Interviewer: The target is a Rieske (2Fe-2S) protein from Nocardia: MNTSGEAIEFDPDSVRRAPRAVWPDTFQATANGRHYAIFRSGAKSFAVERFCPHKGADLTRRGLPDFGLGVVTCLAHAHAYRLSDGACTRADSCKVLPVFPVDPTMPTPTEPEETT

The starting nanobody, numbered sequentially, is: QVQLVESGGGLVQAGGSLRLSCGASGTISSILLMGWYRQASGKQRELVASITISGSTNYADSVKGRFTISRDNAKNTVYLQMNSLKPEDTAVYYCKAIRTSYDDYVEYWGQGTQVTVSS

In silico complex, binder last:
Amino acid sequence: MNTSGEAIEFDPDSVRRAPRAVWPDTFQATANGRHYAIFRSGAKSFAVERFCPHKGADLTRRGLPDFGLGVVTCLAHAHAYRLSDGACTRADSCKVLPVFPVDPTMPTPTEPEETT
Amino acid sequence: QVQLVESGGGLVQAGGSLRLSCGASGTISSILLMGWYRQASGKQRELVASITISGSTNYADSVKGRFTISRDNAKNTVYLQMNSLKPEDTAVYYCKAIRTSYDDYVEYWGQGTQVTVSS
């Protein structure tokens, strides 16, 4: 996890559960005109830019976090990025996926209650 | 190729418990995610729980607090402890595994094990 970064303040109405995600607790969000993927497991979470720096795969669908291994893997081409610094673990990639903390009190999106 | 074999299904009274097991064999390196899905008659298959190689978990809202997924990497086996079972948990339960490859991921599915919860 990147310990030097501040948590992103996402646009409040933009955080919502990502459809068809490989990791079910995946959310999409926006902030400052940019798109993000948010991954959660219990009380742990982090965000990355939504599109993999390799070839633009959508991490809200193809991203697989593993908090104990300290990586997020883009399953399109199996590029893993360290959560601590965003560095790609494959020697031939060299691209960085910046990792951001997420406020642990950020509410889980729920569907709106129906109004009658 | 990965082969997944489920066991532990059966008939149980409401309020009871069952423990499902799924053993993986074959090309088991790079299995990054294992999990359980279920399909009730006439319905779409839905997530129950998933777990990464390091033990990070995710649960469907309908089973949180009642079901626990766990994984024994030495045995390449995933378990689903199902407590406080309800008739609506009646379904065929399928094991899933996701393995990485060079060009994309591959999903593997077991044959399923029936769980029936009687009232």

Designer: All structures and binding effects here are computed, and none of these binders has been made or measured.

Interviewer: The first step is T52L, in CDR2, where Thr52 rests against the target's Trp23 and hydrogen-bonds to its Asp66. What happens?

Designer: It is predicted to weaken binding greatly, and no reliable pose emerges. Leucine lacks the hydroxyl that probably satisfies Asp66. Only predicted gains carry forward, so the starting design remains the baseline.

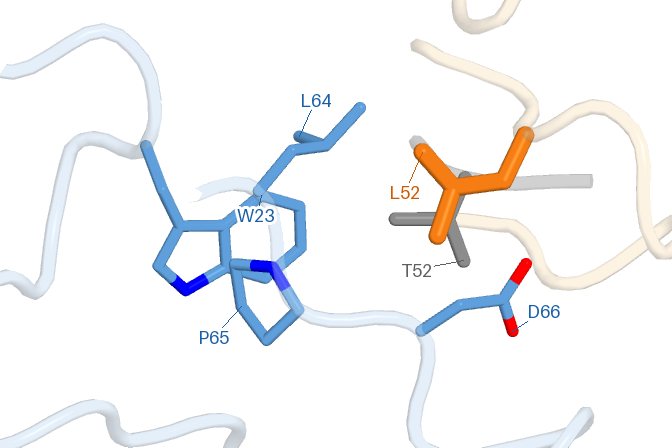
T52L near target Trp23 and Asp66, with the old side chain gray, the new one orange and target residues blue. Each close-up shows one of several predicted models, with close polar atoms joined by dashes; a bond that most other predictions lack is treated as absent in the text.

Interviewer: What about S50F, T52M and S54H together? In CDR2, Ser50 grazes the target's Trp23 and Pro24, while Thr52 and Ser54 hydrogen-bond to its Asp66.

Designer: That is a far poorer predicted binder, with no dependable placement. Three small hydroxyl residues become bulky, plausibly crowding the loop, though their effects cannot be separated.

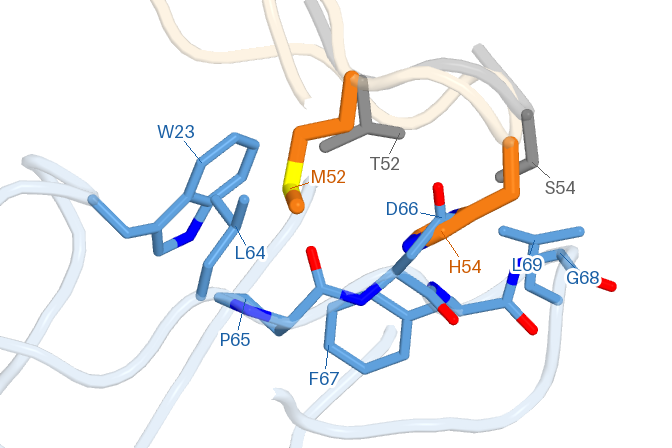
T52M and S54H, overlaid on the earlier pose, near target Trp23 and Asp66.

Interviewer: And T100D? Thr100, in CDR3, only brushes the target's Leu75 and Ala78.

Designer: It is predicted to impair binding severely, leaving the pose uncertain. Such light contacts explain little, but a charge may sit badly beside those nonpolar residues.

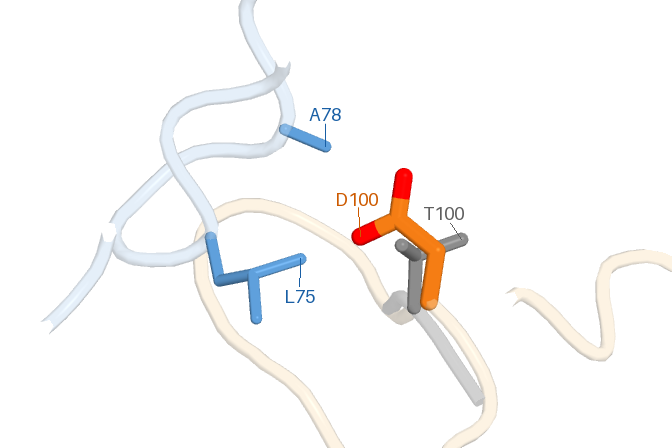
T100D, overlaid on the earlier pose, near target Leu75 and Ala78.

Interviewer: In CDR2, Thr57 hydrogen-bonds through its backbone to the target's Ser41. How does T57I fare?

Designer: It is predicted to diminish binding. Isoleucine just skims the target's Trp23 and Ser41, and the bond disappears, as does one between binder Asp104 and target Ala76. The larger side chain may displace the backbone.

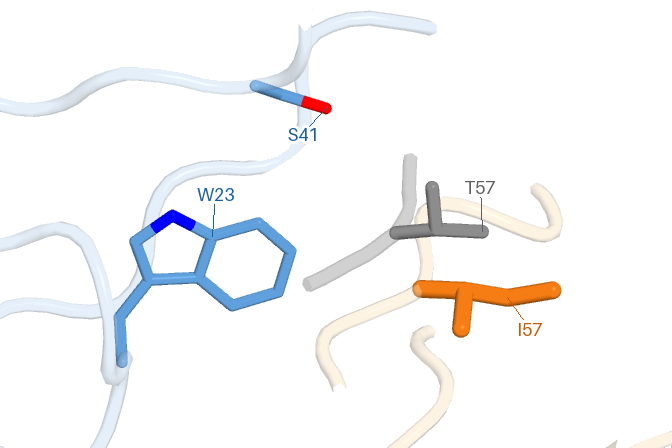
T57I near target Trp23 and Ser41.

Interviewer: Now take S54H, S56F and T57Y. These CDR2 residues hydrogen-bond to the target: Ser54 to Asp66 and Gly68, Ser56 to Phe67, and Thr57 to Ser41.

Designer: The combination is predicted to weaken binding sharply, and the model cannot settle on a pose. Three rings probably overfill a stretch that depends on close hydrogen bonds.

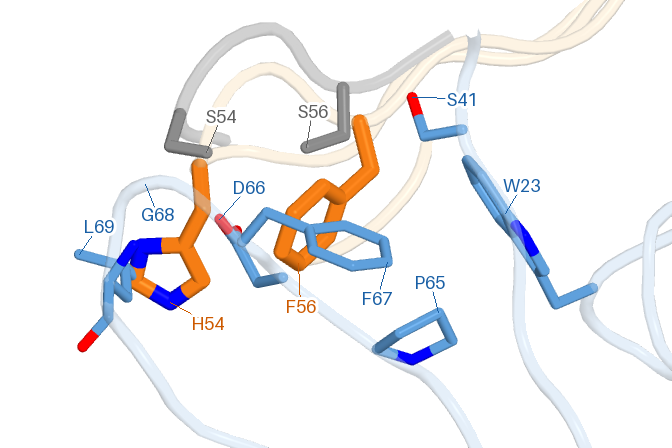
S56F and S54H, overlaid on the earlier pose, near target Asp66, Phe67 and Gly68.

Interviewer: In CDR1, Leu32 lies against the target's Leu64. What does L32Q do?

Designer: It gives a poorer predicted binder. Glutamine moves to the target's Leu75, and although CDR3 gains contacts there, binder Leu33 and Thr52 leave target Trp23. A nonpolar partner probably suits Leu64 better.

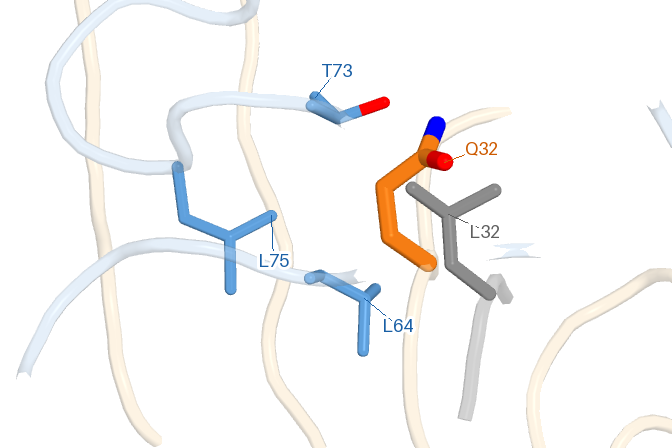
L32Q near target Leu64 and Leu75.

Interviewer: Next come S56T, N58A and D103E. In CDR2, Ser56 bonds to the target's Phe67 backbone, and Asn58 meets its Trp23 and Pro24 and hydrogen-bonds to Asp25. Asp103, in CDR3, grazes the target's Ala76 and His77.

Designer: Together they are predicted to strengthen binding, and they become the baseline. Thr56 keeps its bond, adds others to the target's Asp66 and Gly68, and leans on Trp23. Ala58 retains the Trp23 and Pro24 contacts, while Glu103 has no lasting partner. Threonine's extra methyl may improve the fit, but no substitution is isolated. The gain comes despite binder Asp104 losing its links to target Arg62 and Ala76.

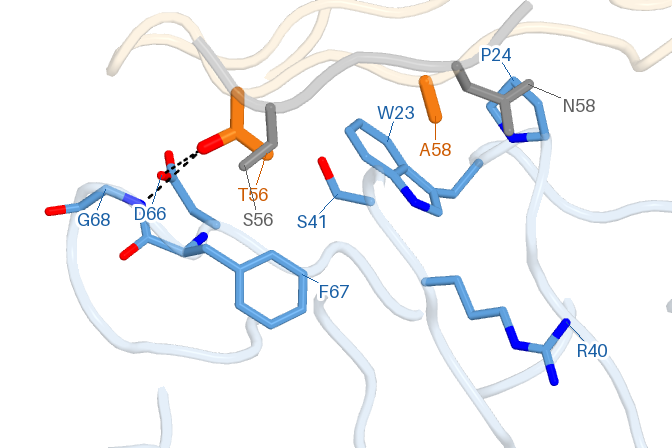
S56T and N58A near target Trp23, Pro24 and Phe67.

Interviewer: What of I31F? Ile31, in CDR1, makes no consistent contact with the target.

Designer: It is predicted to improve binding and joins the baseline. Phenylalanine makes no consistent contact either, so the interface offers no explanation.

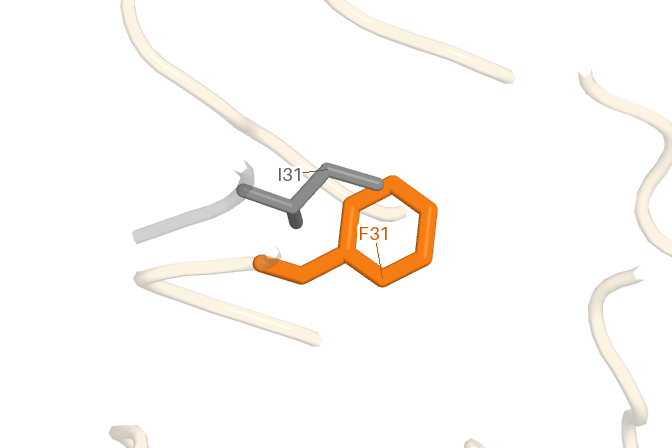
I31F, with no target residue close enough to draw.

Interviewer: And L32V with T100S? Leu32 contacts the target's Leu64, and Thr100 now rests on its Ala78.

Designer: This pair is a better predicted binder and becomes the baseline. Val32 still meets Leu64, while Ser100 lightly touches the target's Leu75 and Ala78. Binder Ile53 gains contact with target Leu69, and binder Tyr102 with Ala78. Trimming either side chain, or both, may let the loops settle closer.

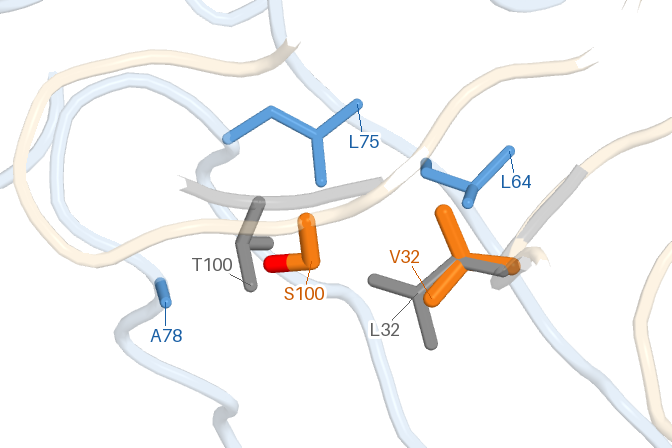
L32V and T100S near target Leu64, Leu75 and Ala78.

Interviewer: Consider I53K with D104Q. Ile53, in CDR2, sits against the target's Leu69. Asp104, in CDR3, again has a salt bridge to target Arg62 and a backbone bond to Ala76.

Designer: They are predicted to diminish binding heavily. Lys53 only skims the target's Asp66, and Gln104 holds no steady contact. Losing nonpolar packing and a charge pair could both matter.

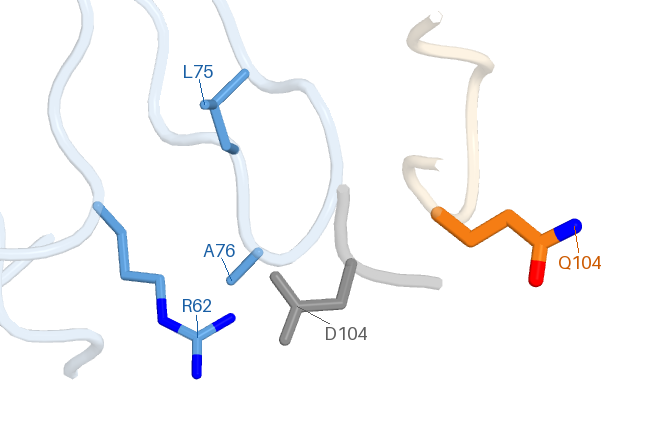
D104Q near target Arg62 and Ala76.

Interviewer: How about S54E and I98F? Ser54 hydrogen-bonds to the target's Asp66 and Gly68, and Ile98, in CDR3, nestles against its Val22.

Designer: A much poorer predicted binder results, without a trustworthy pose. Glutamate could repel Asp66, and phenylalanine could crowd Val22; this step cannot tell which.

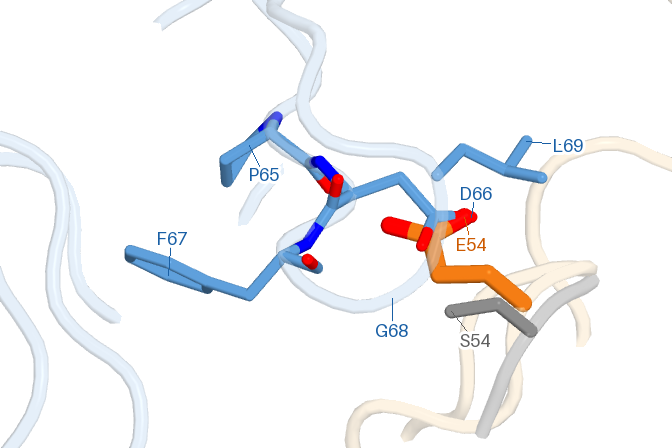
S54E, overlaid on the earlier pose, near target Asp66 and Gly68.

Interviewer: Then there are T57D, S101Q and Y105R. Thr57 bonds to the target's Ser41. In CDR3, Ser101 brushes target Leu75 through Ala78, and Tyr105 covers Val22 and Leu75, with a backbone bond to the latter.

Designer: These are predicted to impair binding greatly, and the placement is unresolved. Trading a ring for a charge on that nonpolar patch is one possible cause among three.

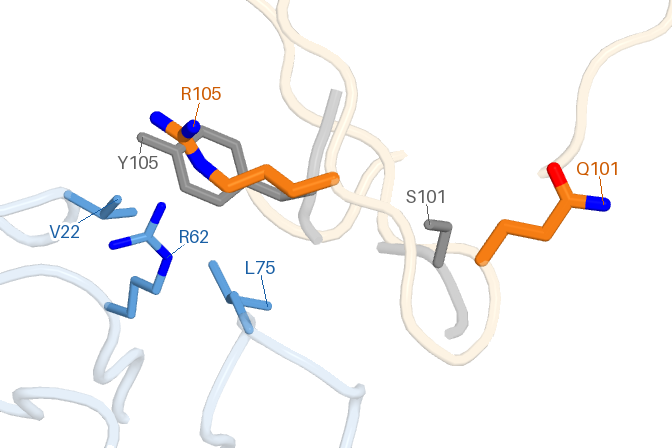
Y105R and S101Q, overlaid on the earlier pose, near target Val22, Arg62 and Leu75.

Interviewer: What about L33V, S101V and Y102R? Leu33, in CDR1, spans the target's Val22, Trp23 and Leu64. Ser101 has only those faint contacts, and Tyr102 lies against target Ala78 and Arg90.

Designer: The set is predicted to weaken binding substantially. Val33 reaches only Leu64, and neither Val101 nor Arg102 stays in contact. Valine may be too short at 33, and arginine may be repelled by Arg90.

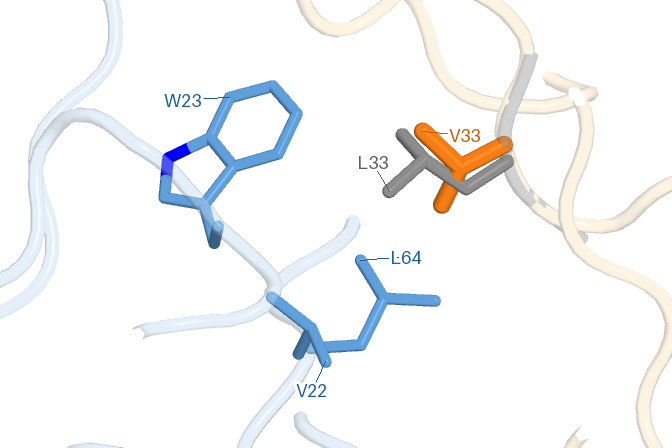
L33V near target Val22, Trp23 and Leu64.

Interviewer: And I98V with Y105R? Both original residues touch the target's Val22, and Tyr105 also meets its Leu75.

Designer: That makes a far poorer predicted binder. The pose shifts, and both positions lose Val22. Arg105 keeps Leu75 but lies near the target's Arg62, whose salt bridge to binder Asp104 breaks. Repulsion and lost packing probably contribute.

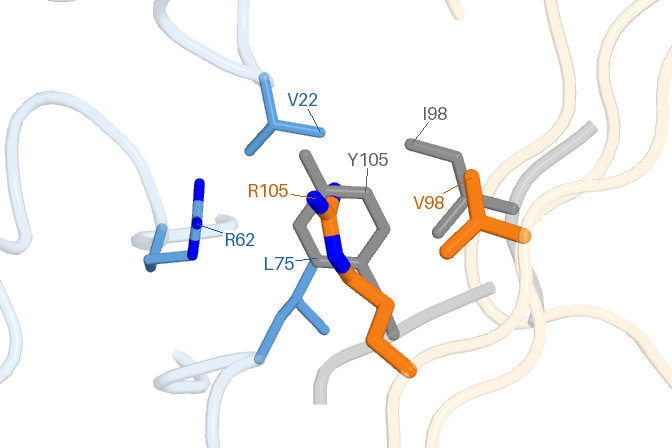
Y105R and I98V near target Val22, Arg62 and Leu75.

Interviewer: What does T57W do, given Thr57's backbone bond to the target's Ser41?

Designer: It is predicted to diminish binding drastically. Tryptophan finds no stable partner, the binder shifts, and its Ser54 loses bonds to target Asp66 and Gly68. Bulk here seems to unseat CDR2.

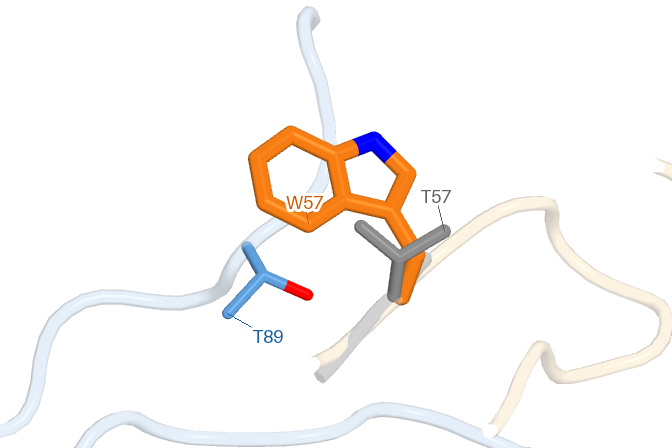
T57W near target Thr89, with the old binder overlaid on the new pose.

Interviewer: And T57E, at that same contact with Ser41?

Designer: It is predicted to impair binding markedly. Glutamate only grazes the target's Trp23 and Ser41, and binder Asp104 loses its links. Isoleucine, tryptophan and glutamate all forfeit the backbone bond, suggesting that threonine helps position the chain.

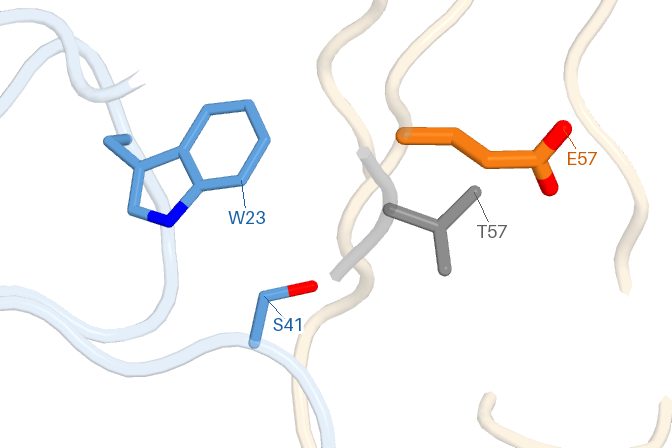
T57E near target Trp23 and Ser41.

Interviewer: How does Y105F fare? Tyr105 lies over the target's Val22 and Leu75.

Designer: Predicted binding is about unchanged, so the baseline keeps tyrosine. Phenylalanine preserves both contacts and the backbone bond to Leu75, and also meets target Arg62. The hydroxyl appears dispensable.

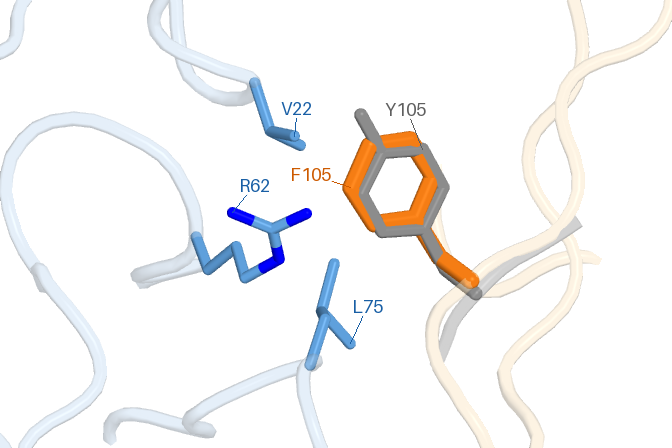
Y105F near target Val22, Arg62 and Leu75.

Interviewer: Suppose Y105F comes with T52V and Y102I. Thr52 contacts the target's Trp23 and hydrogen-bonds to Asp66, while Tyr102 meets its Ala78 and Arg90.

Designer: That is predicted to weaken binding greatly. Val52 touches the target's Trp23 and Leu64 but loses Asp66, Ile102 merely brushes Ala76 and His77, and Phe105 leaves Leu75. Since Y105F alone is neutral, suspicion falls on the missing hydroxyl at 52 or ring at 102.

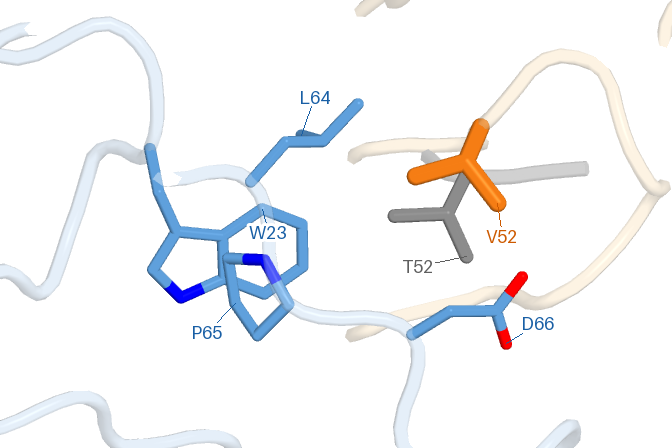
T52V near target Trp23, Leu64 and Asp66.

Interviewer: What about I98F alone, where Ile98 meets the target's Val22?

Designer: It is a much poorer predicted binder. Phenylalanine still touches Val22, but binder Ile53 loses target Leu69, and binder Ser54 loses bonds to Asp66 and Gly68. The ring may nudge the whole nanobody. This substitution could account for the earlier loss when paired with S54E, leaving glutamate's own effect unknown.

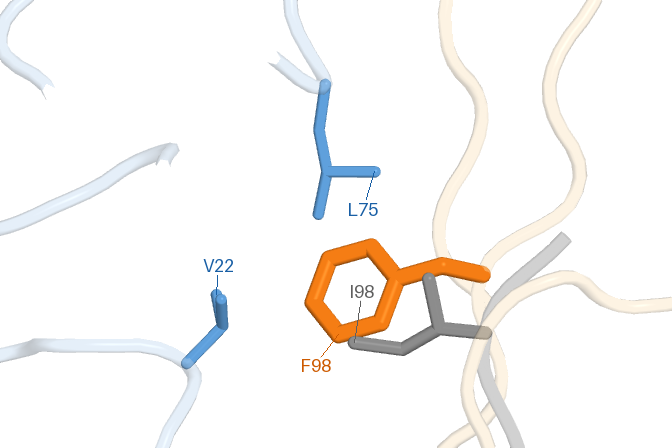
I98F near target Val22 and Leu75.

Interviewer: Which design comes out best?

Designer: The one carrying I31F, L32V, S56T, N58A, T100S and D103E. It is a far better predicted binder than the start, with a confidently modelled interface: QVQLVESGGGLVQAGGSLRLSCGASGTISSFVLMGWYRQASGKQRELVASITISGTTAYADSVKGRFTISRDNAKNTVYLQMNSLKPEDTAVYYCKAIRSSYEDYVEYWGQGTQVTVSS

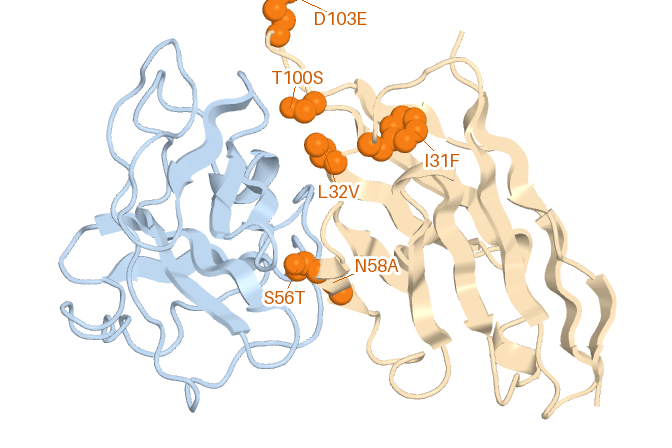
The final complex, with the target pale blue, the binder pale orange and changed side chains as orange spheres.

Interviewer: So what does this target want from a binder?

Designer: The predictions favor small hydroxyl residues in CDR2: Thr52, Ser54 and Thr56 along the target's Asp66 to Gly68, and Thr57 with its backbone bonded to target Ser41.

Around them, they favor nonpolar side chains of modest size. Binder Val32, Leu33, Ala58 and Ile98 cover target Val22, Trp23, Pro24 and Leu64, while binder Ile53 meets Leu69. In CDR3, they favor Tyr102 against target Ala78 and Arg90, Asp104 opposite Arg62, and an aromatic ring at 105 over Val22 and Leu75. Binder Phe31 helps for reasons the contacts leave open.

They disfavor bulk at binder positions 52, 57 and 98, glutamine at 32 and aspartate at 100. Positive charge near the target's Arg62 or Arg90 also looks unfavorable, though that evidence comes only from combined substitutions.